# Reading a nanobody interface on Enterocin A Immunity

The starting design is a 117-residue nanobody that sits against a helical face of its target, the Enterocin A Immunity protein. Every structure and binding effect described here is computed; none is measured.

Target sequence: MGIQNEICTDLLDELNIVKDSDETIMTLKVKNAINEIINRRSYPSHFTNDDIERDLKKLYSNIHDLALYDYNQIGAEGQTSHSSNGTSRTWKDREDCLKGVFAWAGF

Starting binder sequence: QVQLQESGGGLVQAGGSLRLSCAASGSISSIILMGWYRQAPGKQRELVAVIQDTSTVYADSVKGRFTISRDNAKNTVYLQMDSLRPEDTAVYYCNAWANSGGYEDYWGQGTQVTVSS

The predicted pose of the binder on its target:
Amino acid sequence: MGIQNEICTDLLDELNIVKDSDETIMTLKVKNAINEIINRRSYPSHFTNDDIERDLKKLYSNIHDLALYDYNQIGAEGQTSHSSNGTSRTWKDREDCLKGVFAWAGF
Amino acid sequence: QVQLQESGGGLVQAGGSLRLSCAASGSISSIILMGWYRQAPGKQRELVAVIQDTSTVYADSVKGRFTISRDNAKNTVYLQMDSLRPEDTAVYYCNAWANSGGYEDYWGQGTQVTVSS
Repeated sequence: MGIQNEICTDLLDELNIVKDSDETIMTLKVKNAINEIINRRSYPSHFTNDDIERDLKKLYSNIHDLALYDYNQIGAEGQTSHSSNGTSRTWKDREDCLKGVFAWAGF
Repeated sequence: QVQLQESGGGLVQAGGSLRLSCAASGSISSIILMGWYRQAPGKQRELVAVIQDTSTVYADSVKGRFTISRDNAKNTVYLQMDSLRPEDTAVYYCNAWANSGGYEDYWGQGTQVTVSS
């Protein structure tokens, strides 16, 4: 059906999520990610729902990564740097998920 | 299009109970999630509870006190609020997130819940 169902299905499979409440949490994170990206894109008022859906499909990785990021932050909210002394991991900034998501160009 | 009709708000003493109702009409087959949000004066709107089919998710602040439920025959979502506290005072908004070719959030007008000490 729509990009929402595609991303939800992919994320549930990737994380092996089977618990109904965790599926609902993921659905909520995908909703929030789609809404945030729609807000950033600022689509022209003449865009139909089909126009918006077509563009969102091009932004699959942004929606997927943002939803995954927010899902993984449950219980770890507010952490902006990794403080584990045993690892050399680089923190993925939430804004990295929105790379390339600019306001619509006006044409 | 989805229309949401809220009811059930009011004034209640701390420790009391209220039941909010939200009846959905219109393109209801396109609804993905329904739920309740609340906004206290000077604060951002926050999630209270969501329901998807029979699966429910609650904000930590209301777990064990609030129960979201759905009557599919009436297309109505309820929020049973027990053991109310003054900090539960807010305008409560019903929300439906839908897709019928695009993604839309639908909101009720809000219903005031006031919990006095």

Numbering runs sequentially along each chain, not by an antibody scheme. In the binder's CDR1, I32 touches target Q4, and L33 rests on target T27 and L28. In CDR2, Q52 and S55 hydrogen-bond to target T24, while V57 lies against T24 and I25. In CDR3, W97 and Y103 meet target Q4 and I34. The target's K31 forms a salt bridge with binder D105 and hydrogen bonds with binder Y37 and N95.

Each candidate makes one or more replacements in the baseline, the best design so far, and is compared with it.

## Y103K

With Y103K, the binder is predicted to hold the target far less firmly. The tyrosine lies against target I3, Q4, I34 and L56 and hydrogen-bonds to the backbone of I3 and Q4. The lysine variant has no reliable placement, perhaps because a charge suits this largely hydrophobic patch poorly.

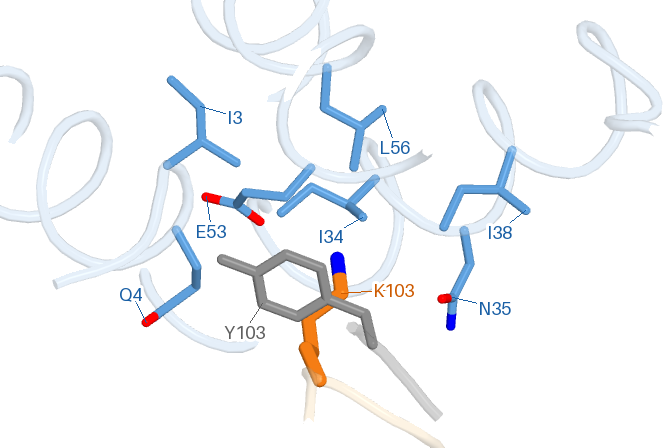
Y103K laid onto the baseline pose near target I3, Q4, I34 and L56, with the old side chain gray, the new one orange and target residues blue. Throughout, dashed lines are the polar contacts of just the one model drawn; the description keeps to bonds found in a majority of the models.

## E104L

E104L has essentially no effect on predicted binding. The glutamate only grazes target N49, and the leucine makes no lasting contact, so there seems little to lose here. Binder L33 gains a contact with target K31, but the baseline stands.

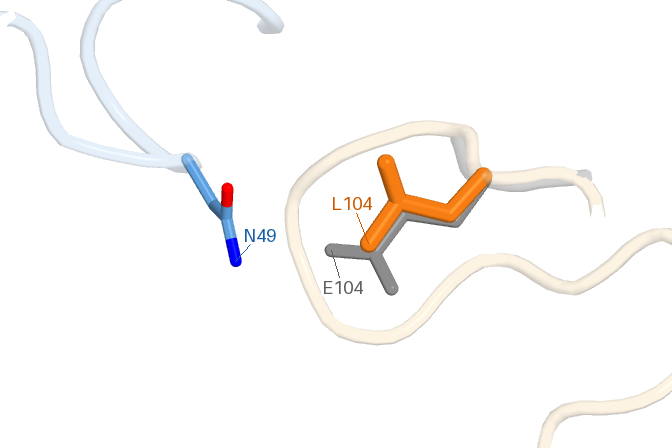
E104L beside target N49.

## Y103N

Judged against the baseline, the Y103N variant's modelled hold is neither firmer nor looser. Asparagine gives up target I3, Q4 and L56 but keeps I34, reaches I38 and hydrogen-bonds to N35. Binder W97 also picks up target T27 and V30. The gains plausibly offset the losses, and the baseline keeps its tyrosine.

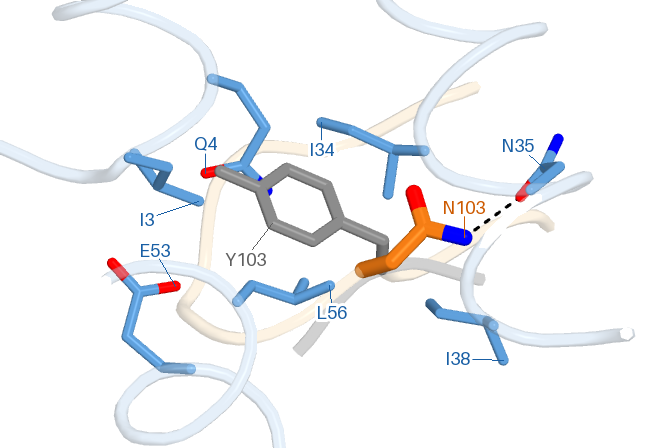
Y103N among target I3, Q4, I34, N35, I38 and L56.

## S55Y+W97E+E104H

In predicted binding, S55Y+W97E+E104H makes the binder far inferior to the baseline. No dependable pose emerges. A bulky ring replaces the serine that bonds to target T24 and the backbone of D20 and S21, and a charge replaces the tryptophan covering target Q4, K31 and I34. Either could be costly, but neither is separated from the other or from E104H.

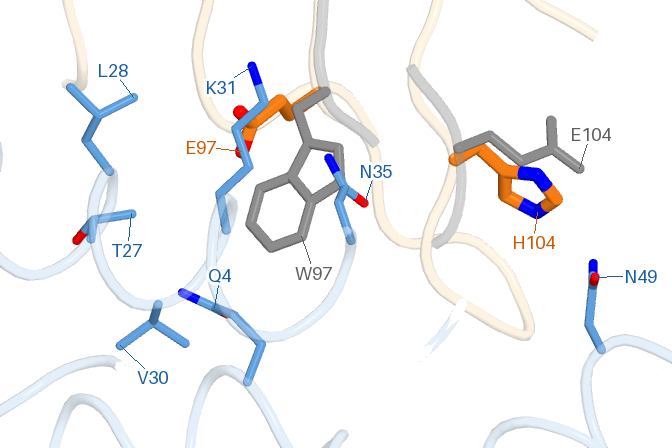
W97E and E104H laid onto the baseline pose near target Q4, K31, N35 and N49.

## W97D+G102K+D105E

With W97D+G102K+D105E, the binder is expected to grip the target much less firmly. Its position on the target becomes uncertain. The candidate removes the broad ring of W97, adds a charge where G102 brushes target N49, and lengthens the acid that pairs with target K31. Losing the ring is a plausible cause, though it is not tested alone.

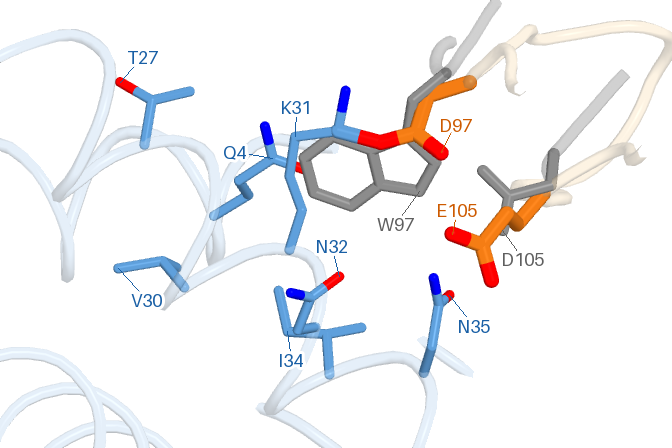
W97D and D105E near target Q4, K31, I34 and N35.

## D105K

D105K greatly weakens predicted binding. The aspartate forms a salt bridge with target K31 and a hydrogen bond with target N35, whereas the lysine variant settles into no trustworthy pose. The likely reason is that attraction to K31 turns into repulsion.

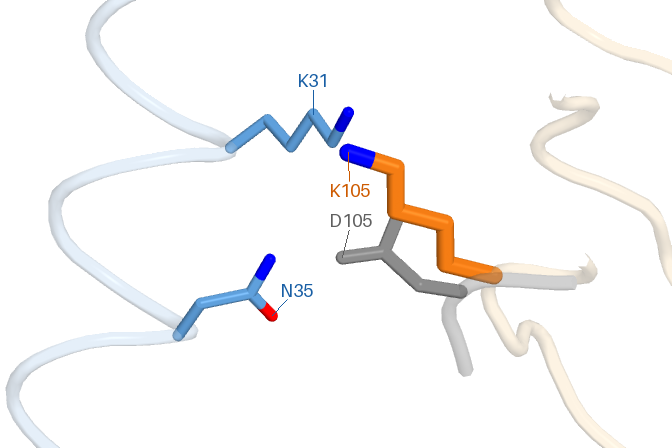
D105K laid onto the baseline pose beside target K31 and N35.

## S55Y+V57L+N95D

Against the baseline, the S55Y+V57L+N95D variant's computed hold is far looser. An acid in place of N95 might seem a good partner for target K31, yet the complex cannot be placed with any assurance. The larger side chains at binder 55 and 57 may crowd the target around T24, but the three effects cannot be separated.

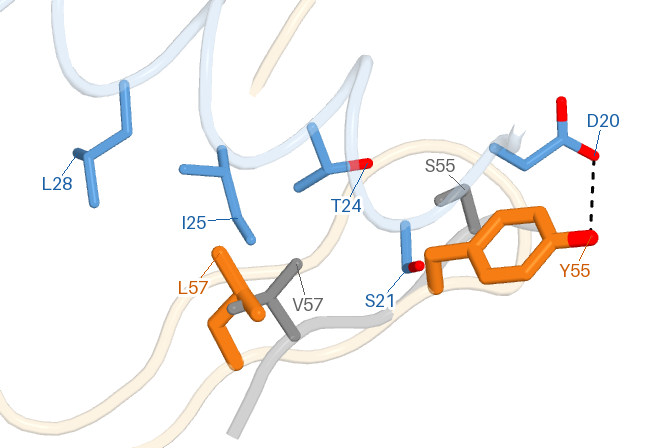
S55Y and V57L near target D20, S21, T24 and I25.

## L33D

L33D is predicted to make the binder far inferior to the baseline. Leucine supplies a nonpolar surface against target T27 and L28, and with aspartate no convincing pose remains. Burying a carboxylate there probably costs it its surrounding water with too little in return.

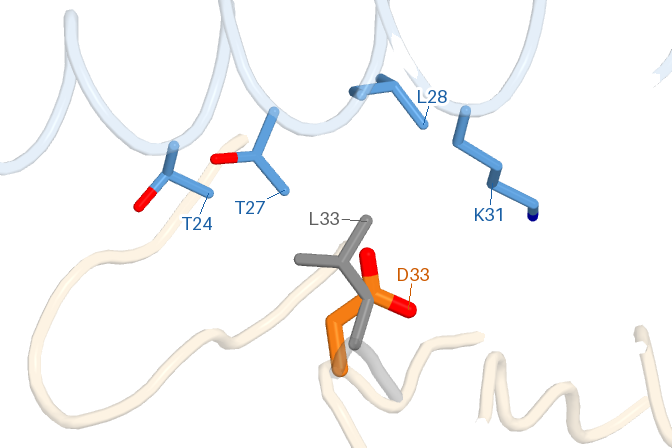
L33D laid onto the baseline pose near target T24, T27, L28 and K31.

## I32Y+V57M+Y103F

With I32Y+V57M+Y103F, the modelled binder holds the target less firmly. Binder 32 moves from target Q4 to N5 and T27, and binder 57 trades target T24 for L28. F103 keeps target I3, Q4 and L56 and adds I52 and E53, but loses I34 and the backbone hydrogen bonds. The missing hydroxyl may matter, although the other replacements could be responsible.

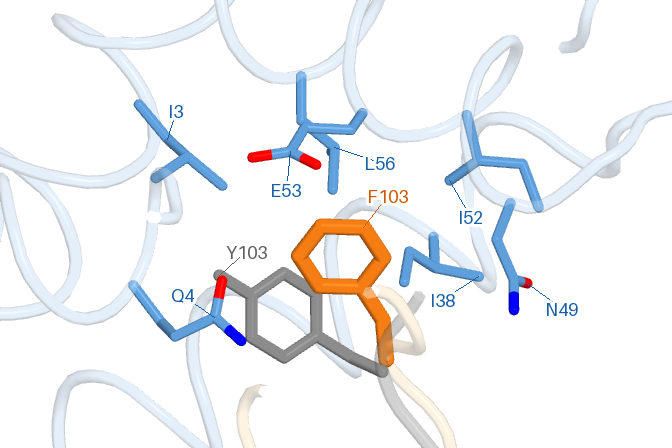
Y103F among target I3, Q4, I52, E53 and L56.

## I32N+Q52R+D105E

I32N+Q52R+D105E sharply weakens computed binding. R52 gains a salt bridge to target E23 but loses the glutamine's hydrogen bond to T24, while E105 keeps the links to target K31 and N35. The pose shifts, however, and both N32 and Y103 of the binder lose touch with target Q4. A new salt bridge does not guarantee a better interface.

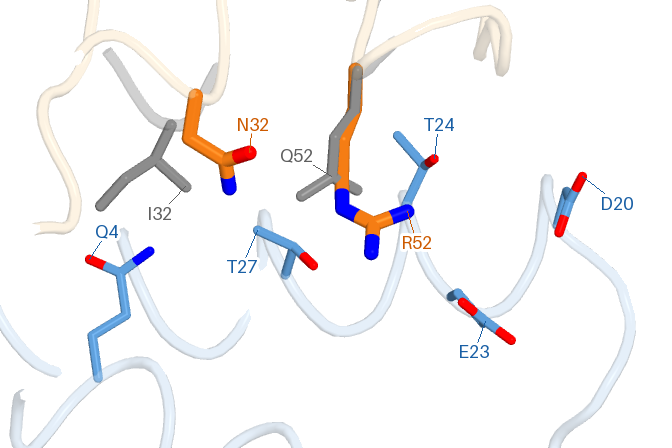
Q52R and I32N near target Q4, E23, T24 and T27.

## Y103I

Compared with the baseline, the Y103I variant's predicted hold is firmer. Isoleucine gives up the tyrosine's contacts and nestles against target I38 and I52, while binder W97 gains target V30. A branched hydrocarbon against two isoleucines is a good chemical match, which may explain the gain. Y103I is carried forward as the new baseline.

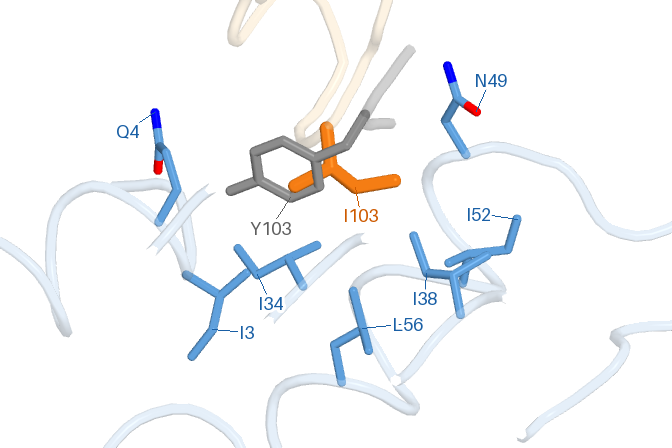
Y103I among target I3, Q4, I34, I38, I52 and L56.

## T54G

T54G leaves the binder on par with the baseline in expected binding. Neither residue touches the target consistently, which fits the neutral result, although binder I103 loses its contact with target I52. The replacement is not kept.

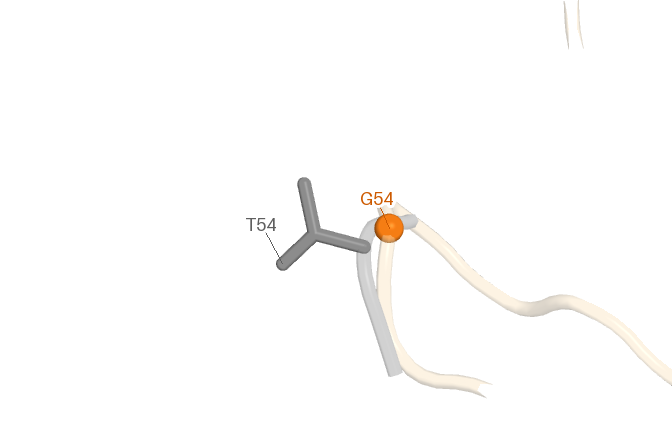
T54G, with no target residue near enough to be drawn.

## N99S+I103Y+E104Q

With N99S+I103Y+E104Q, the binder is predicted to hold the target more firmly. The restored tyrosine spans target I3, Q4, I34, I38, E53 and L56 and hydrogen-bonds to E53. S99 grazes target N49, where the asparagine grazed Q4, and Q104 gives up the hydrogen bond that E104 makes to N49 in the isoleucine baseline.

Elsewhere, binder L33 gains target K31, V50 meets target L28, and Q52 bonds to target T27, while W97 loses target V30. The replacements flanking the tyrosine may let the loop seat differently, but neither can be credited alone. All three replacements enter the baseline.

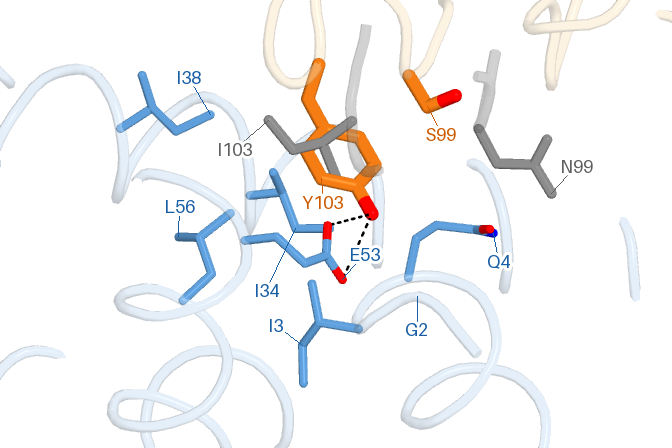
I103Y and N99S near target I3, Q4, I34, I38, E53 and L56.

## L33F

L33F greatly weakens modelled binding. Phenylalanine touches the same target residues as leucine, T27, L28 and K31, but binder Y37 loses its hydrogen bond to target K31 and binder Q52 its bond to target T24. The larger ring seems to disturb its neighbors. Together with L33D, this suggests that both size and nonpolar character matter here.

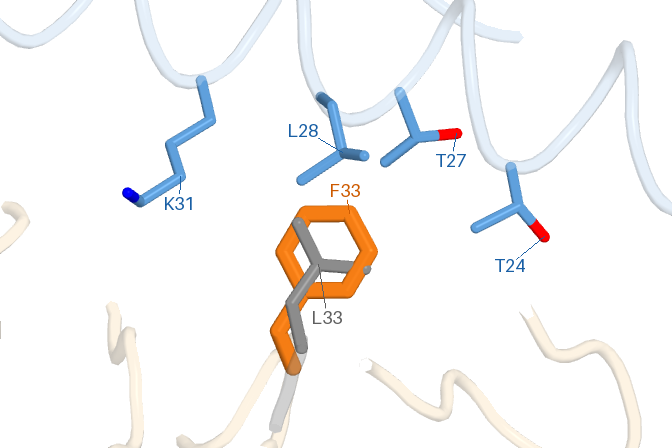
L33F against target T24, T27, L28 and K31.

## Y103L

Set against the baseline, the Y103L variant's expected hold is looser. Leucine keeps only target Q4 from the tyrosine's broad footprint. Binder I32 loses target Q4, V50 loses target L28, and W97 swaps its hydrogen bond from target N35 to Q4. Unlike isoleucine in the earlier loop, leucine reaches neither target I38 nor I52, so being hydrophobic is apparently not enough.

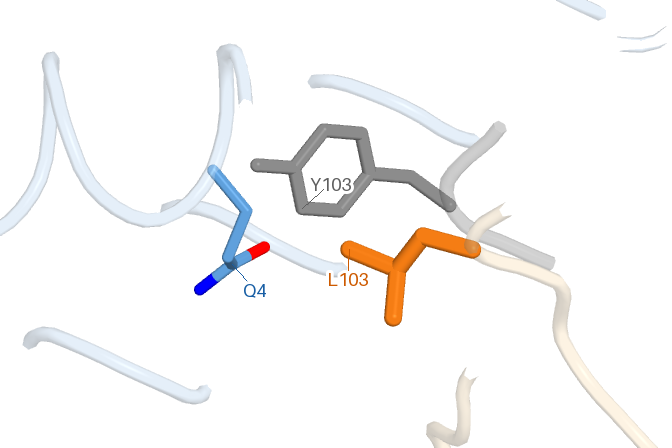
Y103L beside target Q4, with the old binder laid onto the new pose.

## I32L+G101P+G102S

In computed binding, I32L+G101P+G102S makes the binder far inferior to the baseline. L32 still touches target Q4, and both new loop residues keep the backbone hydrogen bonds to target N49. Binder Y103 loses its packing against target E53 but gains a bond to the Q4 backbone. These small changes do not explain so large a drop; replacing flexible glycines may strain the loop.

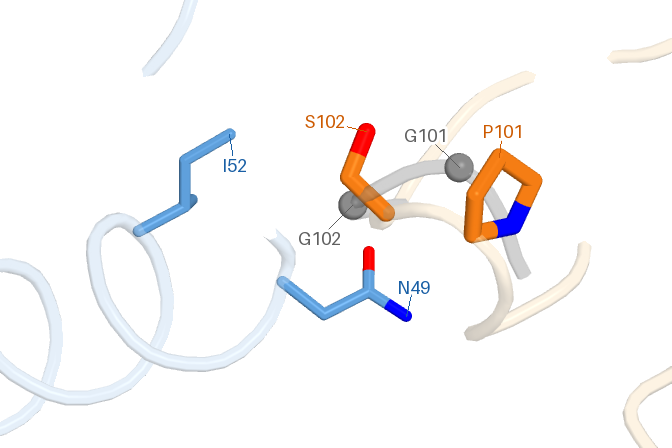
G102S and G101P near target N49 and I52.

## Y103D

With Y103D, the binder is expected to hold the target far less firmly. Aspartate retains only target I38. Binder L33, V57 and W97 also lose contacts with target K31, S21 and N35, respectively. Since the similarly sized asparagine is tolerated in the starting loop, charge is a likelier culprit than size alone, as Y103K also suggests.

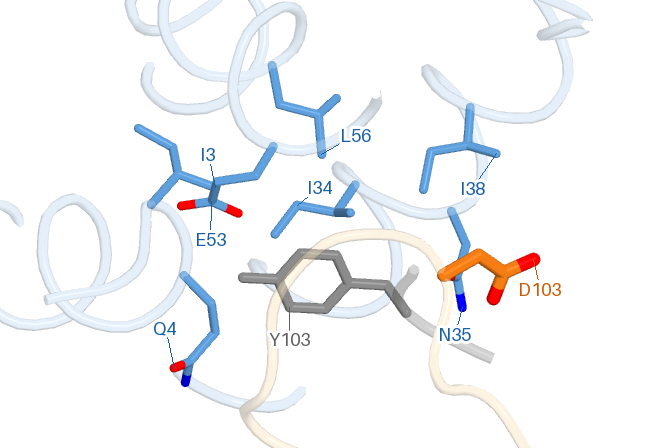
Y103D among target I3, Q4, I34, I38, E53 and L56.

## V50W+Q52Y+S55Y

V50W+Q52Y+S55Y severely weakens predicted binding. No reliable pose is found. Aromatic rings replace a valine resting on target L28 and the polar residues that bond to target T24, T27 and the backbone of D20 and S21. Crowding is a reasonable guess. Every candidate containing S55Y fares badly, but it always comes with other replacements.

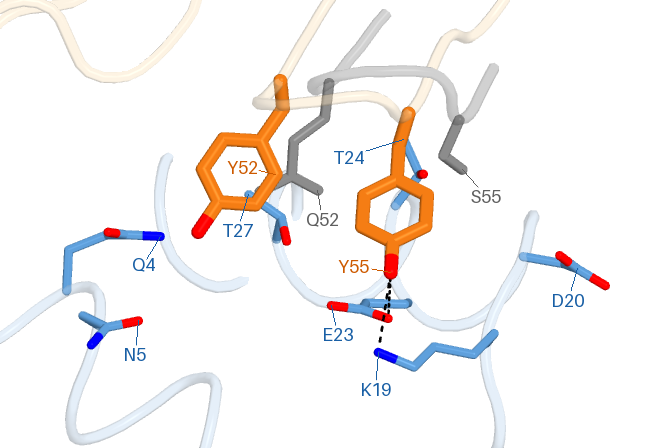
Q52Y and S55Y near target D20, E23, T24 and T27.

## What this target wants from a binder

The best design is the N99S+I103Y+E104Q candidate, which has a confident modelled interface and is predicted to bind far better than the start. Because position 103 returns to tyrosine, it differs from the start only by N99S+E104Q.

Final binder sequence: QVQLQESGGGLVQAGGSLRLSCAASGSISSIILMGWYRQAPGKQRELVAVIQDTSTVYADSVKGRFTISRDNAKNTVYLQMDSLRPEDTAVYYCNAWASSGGYQDYWGQGTQVTVSS

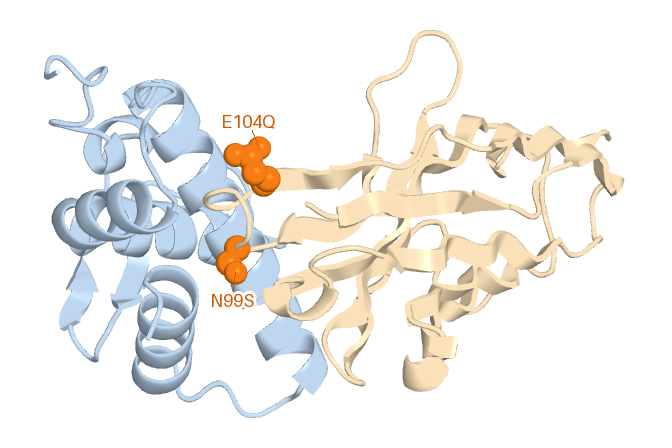
The whole final complex, with the target pale blue, the binder pale orange and side chains that differ from the start as orange spheres.

The predictions favor an acid at binder 105, facing target K31 and N35, and a medium-sized nonpolar residue at binder 33, with leucine preferred to phenylalanine or aspartate. At binder 103 they favor an uncharged side chain that reaches the target's hydrophobic patch around I34 and I38. The best choice seems to depend on the loop: isoleucine outdoes tyrosine in the starting loop, while tyrosine with S99 and Q104 does best overall.

The favored design also keeps the binder's W97 over target Q4, K31 and I34, its Y37 bonded to target K31, and its G101 and G102 beside target N49. In CDR2, polar Q52 and S55 bond to target T24, flanked by compact V50 and V57. Support for these residues is weaker, since they are replaced only in combinations or, for Y37, not at all.

The predictions argue against a positive charge at binder 105, either charge at 103, an acid or aromatic ring at 33, and several bulky additions to CDR2 at once. They also favor judging a replacement by the whole interface, since its own contacts can look intact while those of its neighbors disappear.